# Minibinder edits against an Rrf2 family transcriptional regulator

Target sequence: MQLTRRAEYAIRTMLDIASNLDDQPLMSKEIAARQDIPPNFLIQIVPELRSAGLIHTVRGSGGGIYLTKKPSEITLRYIVEAIEGPIALNQCLIGDASCERKPRCPVHEVWALAQKQMLAVLEATTLAGLVDQSQSGKKASKTSAPTDVAGKINNEVELEV

Starting binder: PTEEEEEEYEEAEELAEKIYDEVRALDIDDEDEYNEARDKIVEKYAEENEDAIWVYIYYVASEAQ

All structures and binding outcomes here are computed predictions, and none comes from an experiment.

## Y58Q

Computed binding was essentially unchanged by Y58Q, so the starting design remained the current lead. In the binder's third helix, Y58 had hydrogen-bonded to target S28 and rested against R59, G64 and I65. Glutamine traded all this for a hydrogen bond to the backbone of target V58, suggesting that the ring was dispensable.

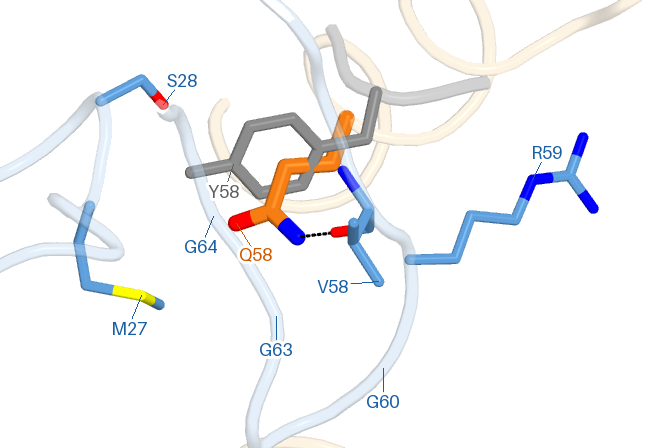
Y58Q near target S28, V58 and R59, with the old side chain gray, the new one orange and target residues blue. Each close-up shows one of several predicted models, with close polar atoms joined by dashes; the description keeps to bonds found in a majority of the models.

## W54Y

The W54Y mutant was predicted to bind more tightly and became the current lead. Tryptophan, in the third helix, had covered target S28, K29, A32 and P39, and tyrosine kept all but A32. Binder I53 also reached target I43, while binder Y58 left target G64. The smaller ring may have let the helix settle more comfortably.

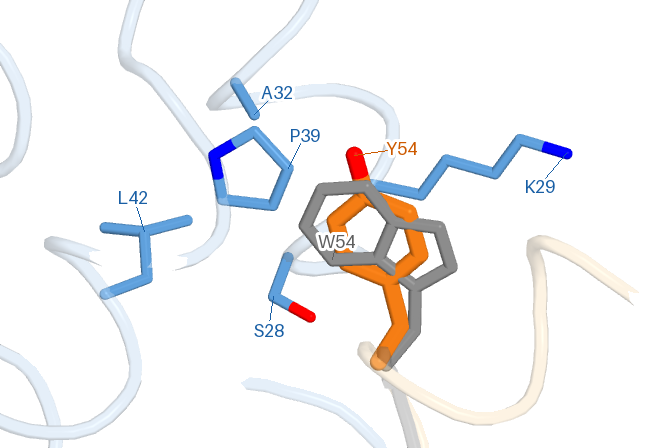
W54Y beside target S28, K29, A32 and P39.

## I53M/A61F

With I53M/A61F, computed binding went down, and the pair was dropped. Binder I53 had spanned target P39, N40 and I43, whereas methionine reached only P39. Farther along the same helix, A61 had sat against target P47 and T57, its backbone hydrogen-bonded to R50. Phenylalanine merely leaned on R50. Either edit could have been responsible.

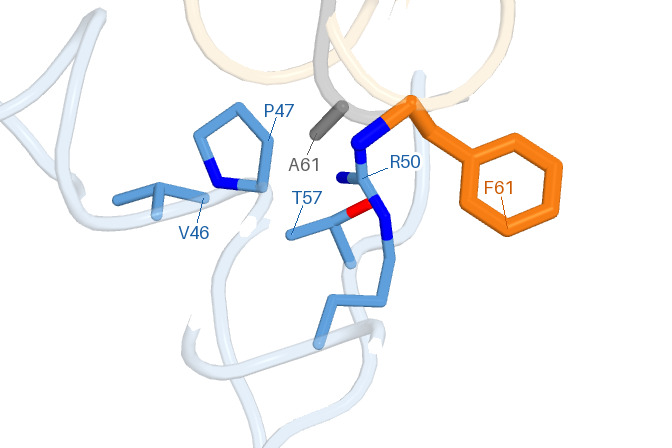
A61F with target P47, R50 and T57.

## E5L/E50S/Y54H/Y59E

Predicted binding fell sharply for E5L/E50S/Y54H/Y59E, which was discarded. The mutant could not be placed reliably on the target, so its contacts were unknown. Binder E5 and E50 had only grazed target S61 and K29, while Y54 had covered the target's S28, K29 and P39, and Y59 had lain against its R59. Replacing the tyrosines seemed the likelier cause.

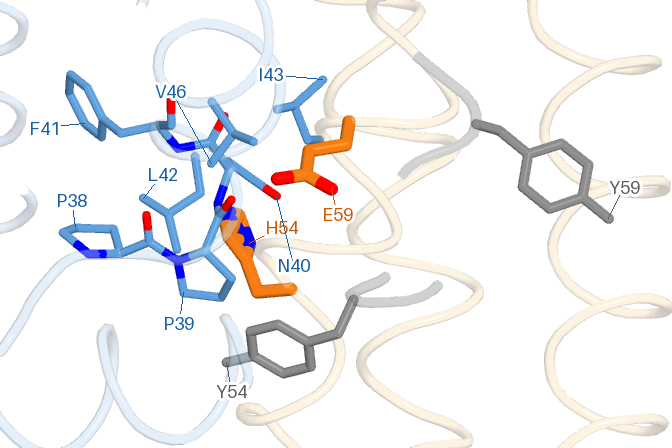
Y54H/Y59E overlaid on the lead's pose, with target P39, L42 and I43.

## E5R/I53L/I57S/A64T

E5R/I53L/I57S/A64T was predicted to bind much more weakly and was set aside, with no dependable model of the complex. Binder I57 had nestled among target L42, I43 and V46, a hydrophobic patch that a small, polar serine would cover poorly. However, I53 and A64 had also touched the target, around P39 and P47 respectively, so I57S could not be singled out.

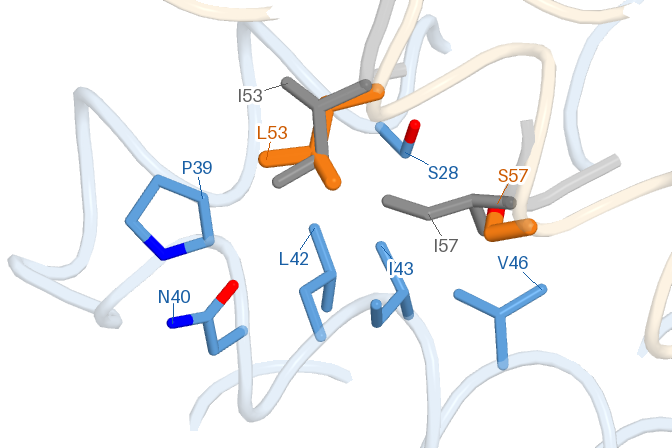
I53L/I57S near target P39, L42, I43 and V46.

## N35Y/S62E

Computed binding went up with N35Y/S62E, and this mutant took over as the current lead. In the third helix, S62 had hydrogen-bonded to target R59. Glutamate lay along that arginine and formed a salt bridge with it. In the second helix, N35 had lacked a lasting contact, and tyrosine just brushed target Q44. The charge pair was the more plausible source of the gain, though neither edit was tested alone.

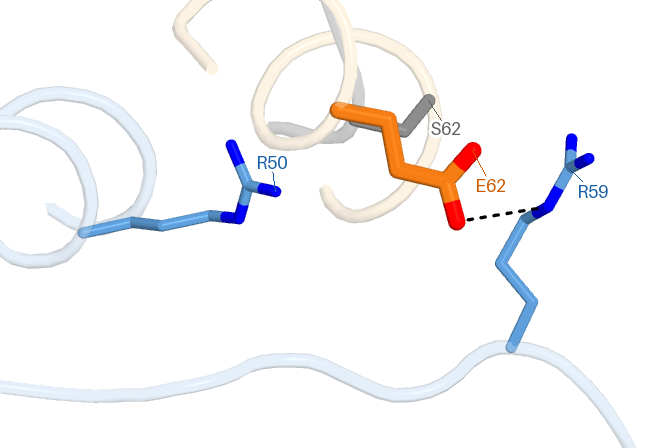
S62E with target R50 and R59.

## D32E

D32E left predicted binding about where it was and was not kept. Neither acid engaged the target steadily from this spot in the second helix, so the extra methylene had little to alter.

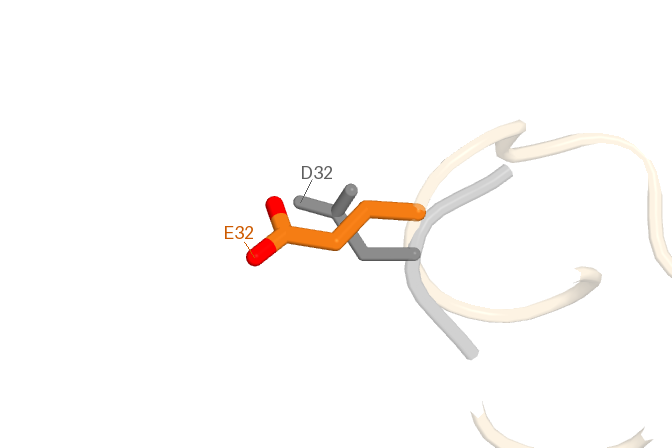
D32E, with no target residue close enough to draw.

## E62K

Computed binding dropped steeply with E62K, and the current lead kept its glutamate. The salt bridge to target R59 vanished, and lysine lay instead by target P47, E48 and S51. Binder Y58 and Y59 also lost interactions with R59. Repulsion between lysine and arginine probably shifted the pose, which supported the value of an acid here.

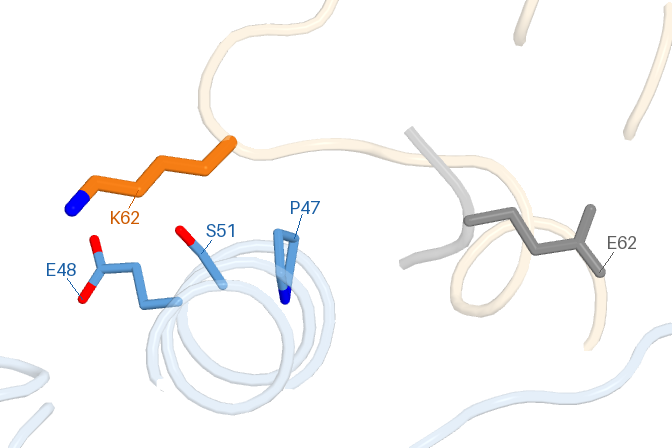
E62K near target P47, E48 and S51, with the earlier binder overlaid on the mutant's pose.

## I57M

The I57M mutant was predicted to bind more weakly and went no further. Methionine still met target L42, I43 and V46, and even reached S28. Elsewhere, binder R38 came off target I43, and hydrogen bonds from binder Y58 to the target's S28 backbone and from binder Y59 to target R59 disappeared. Compact, branched isoleucine apparently seated the helix better than a longer, flexible chain.

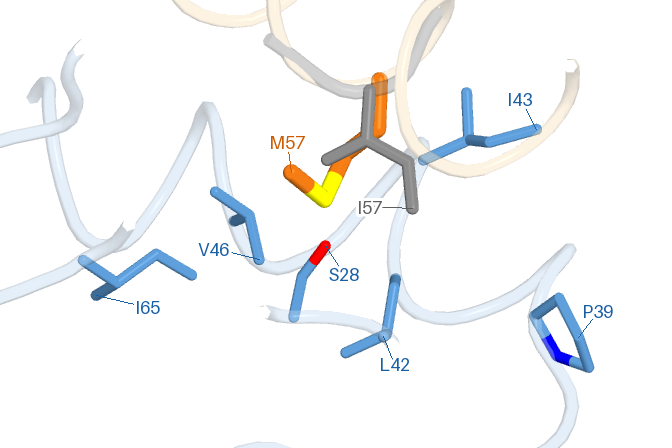
I57M among target S28, L42, I43 and V46.

## Y56E

Y56E sent computed binding far down, left the pose uncertain and was rejected. The tyrosine, in the third helix, had lain against target I43. A charged carboxylate is a poor partner for that hydrocarbon side chain. The ring may also have supported the binder's own fold, since its target contact seemed modest for so large a loss.

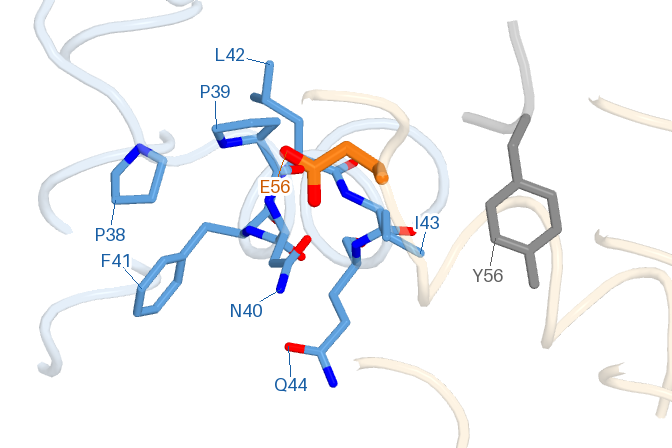
Y56E overlaid on the lead's pose, near target P39, I43 and Q44.

## R38V/D51Q/Y54Q/I57F

Much weaker binding was predicted for R38V/D51Q/Y54Q/I57F, so the current lead stood. No trustworthy pose emerged. The edits shortened binder R38, which had leaned on target I43, and neutralized D51, the salt-bridge partner of target K29. They also removed the ring at 54 and put a bulky one at 57. Any of these could have hurt.

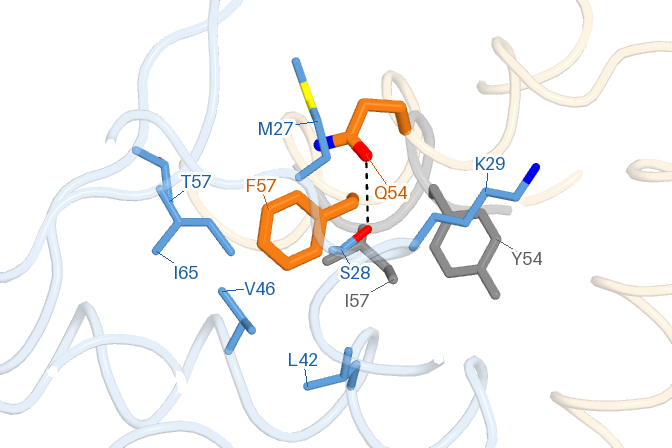
Y54Q/I57F with target S28, K29, L42 and V46.

## P1A/Y35L/D51E/I57Y

Computed binding also went down heavily for P1A/Y35L/D51E/I57Y, which had no convincing placement and was abandoned. Binder P1 had touched target S61, Y35 had skimmed target Q44, and D51E preserved the charge facing target K29. Tyrosine at 57 was the main suspect, as it would bring bulk and a hydroxyl to the hydrophobic patch, but it was not tested separately.

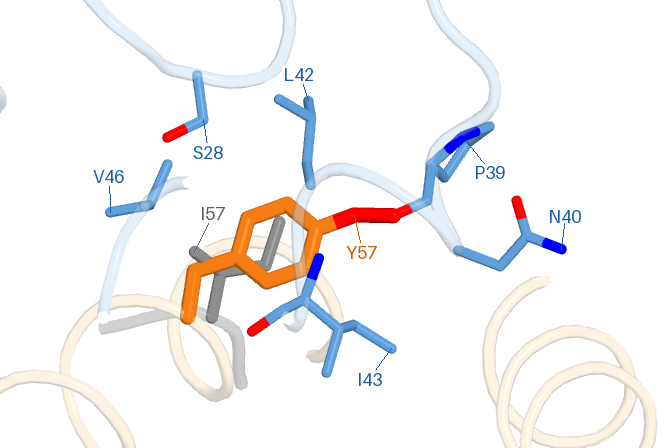
I57Y near target L42, I43 and V46.

## E6V/I57F/A64V/Q65N

E6V/I57F/A64V/Q65N was predicted to bind far more weakly and was not pursued. Its position on the target was unresolved. Binder E6 and Q65 had been marginal contacts of target S61 and R50, and A64 had rested on target P47. Every replacement of binder I57 had now accompanied a loss, hinting at a strict shape requirement, although only methionine had been tried alone.

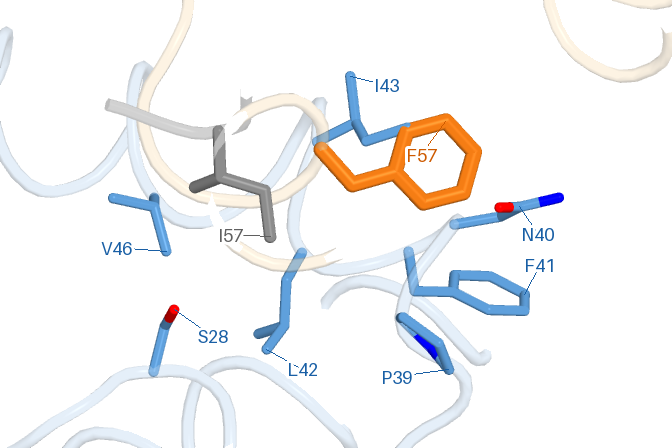
I57F overlaid on the lead's pose, beside target L42, I43 and V46.

## E14K/Y20F/Y59M/V60A

Computed binding held roughly steady with E14K/Y20F/Y59M/V60A, and the current lead was retained. Binder positions 14 and 20, in the first helix, stayed clear of the target. Methionine at 59 kept contact with target R59 without the tyrosine's hydrogen bond. Alanine at 60 only grazed target I43 and P47, where valine had sat against P47. Both third-helix positions appeared tolerant.

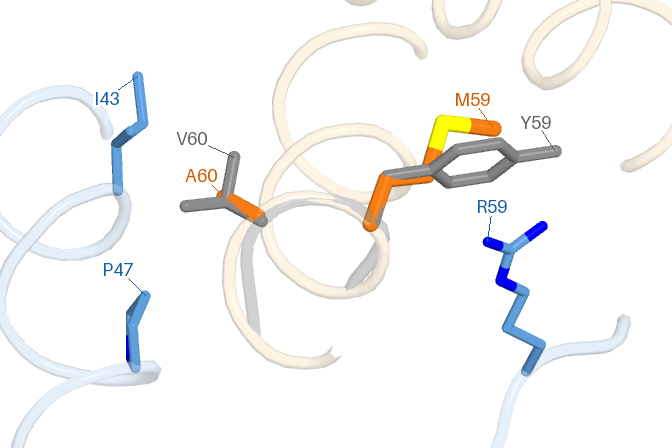
Y59M/V60A with target I43, P47 and R59.

## E5I/Y9F/Y54L/A61P

A large fall in computed binding followed E5I/Y9F/Y54L/A61P, which yielded no reliable complex and was discarded. Y9F removed the hydroxyl that had presumably bonded to the backbone of target G60, and Y54L removed the ring beside target K29 and P39. Proline at 61 may have distorted the third helix near target P47 and R50. Their separate effects could not be told apart.

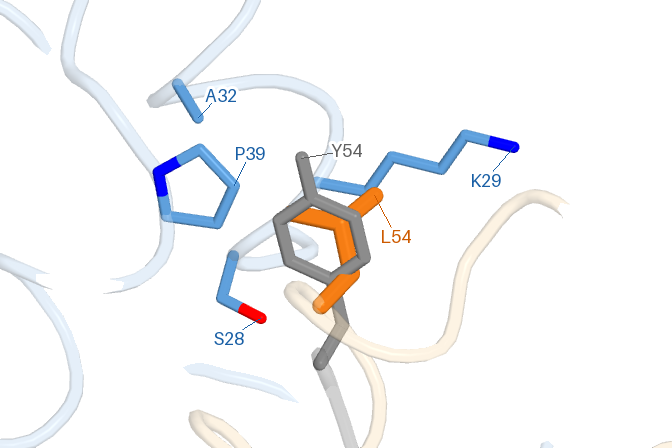
Y54L overlaid on the lead's pose, with target S28, K29, A32 and P39.

## P1G/A64K

P1G/A64K made no clear difference to predicted binding and was not adopted. Glycine at the binder's N-terminus gave up proline's contact with target S61. Lysine, at the end of the third helix, kept alanine's contact with target P47 and extended to E48 and S51. Either both edits mattered little or their effects cancelled.

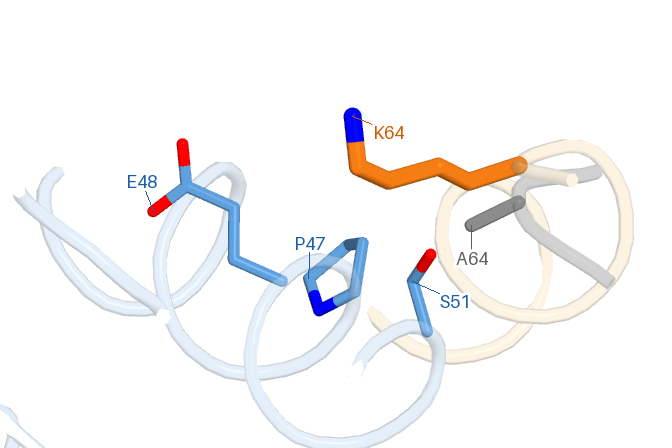
A64K beside target P47, E48 and S51.

## Y9E

Computed binding went down with Y9E, so tyrosine stayed. From the first helix, Y9 had lain against target G60 and S61 and hydrogen-bonded to the G60 backbone. Glutamate made no lasting contact, and binder P1 also left target S61. A flat ring with a hydrogen-bond donor seemed to suit the exposed backbone of this glycine-rich loop.

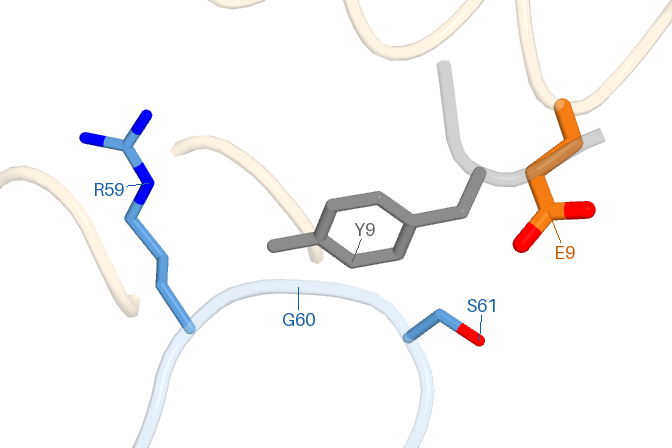
Y9E near target R59, G60 and S61.

## E43D/Y58E/Y59I/V60L

The E43D/Y58E/Y59I/V60L mutant was predicted to bind more tightly and became the current lead. In the second helix, D43 hydrogen-bonded to target N40, where glutamate had found no steady partner. Binder E58 gave up tyrosine's bonds to target S28, but stayed against R59 and bonded to the G60 backbone. Binder I59 barely reached target R59, and L60 kept valine's contact with target P47.

Elsewhere, binder E13 formed a salt bridge with target R59, and binder Y35 hydrogen-bonded to target Q44. Surrounding R59 with acids may have helped, but no individual edit could be credited.

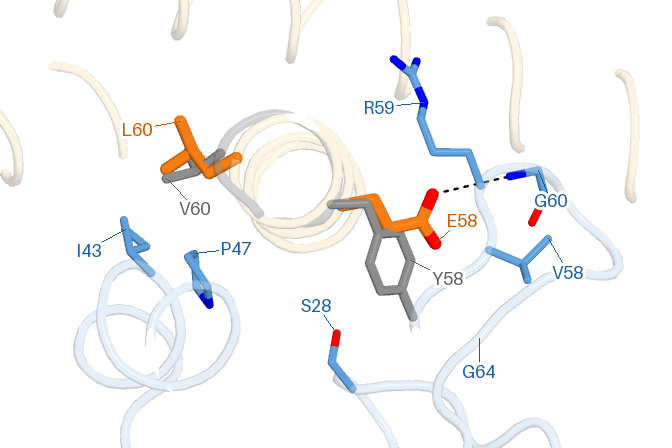
Y58E/V60L with target S28, P47, R59 and G60.

## The resulting design and what the target favors

That last mutant was the best overall, carrying N35Y/E43D/W54Y/Y58E/Y59I/V60L/S62E. It was predicted to bind much more tightly than the starting design, with a confidently modelled interface.

Final binder: PTEEEEEEYEEAEELAEKIYDEVRALDIDDEDEYYEARDKIVDKYAEENEDAIYVYIEILAEEAQ

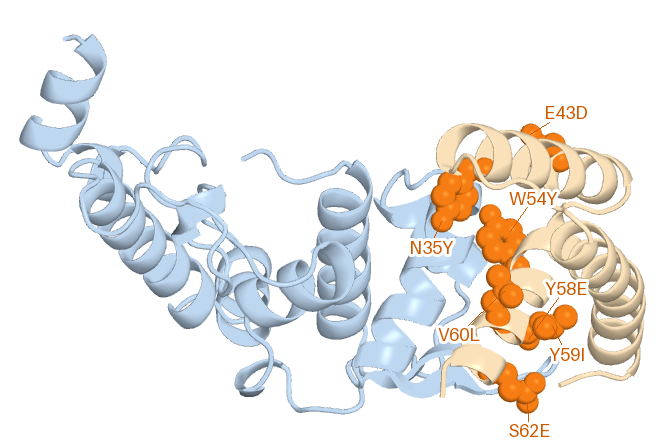
The final complex, with the target pale blue, the binder pale orange and side chains that differ from the start as orange spheres.

The predictions favor a helix that covers the target's hydrophobic patch at L42, I43 and V46 with isoleucine at binder position 57, supported by I53 and Y56 against target I43. They favor tyrosine over tryptophan at binder 54, beside target K29 and P39, and tyrosine at binder 9 against the target's G60 loop. Alanine at binder 61 appears to suit the space by target T57 and R50, though it was never changed alone.

Around that core, the models favor acids facing the target's basic residues: binder E62, joined by E13 and E58, at target R59, and binder D51 at target K29. Binder Y35, D39 and D43 add hydrogen bonds to target Q44 and N40, of uncertain individual value. Binder positions 58, 59, 60 and 64 appear to allow some variety.

The predictions argue most directly against lysine at binder 62, glutamate at 9 or 56, and methionine at 57. Serine or aromatics at 57, histidine, glutamine or leucine at 54, and phenylalanine or proline at 61 also look best avoided, although that evidence comes only from combined edits.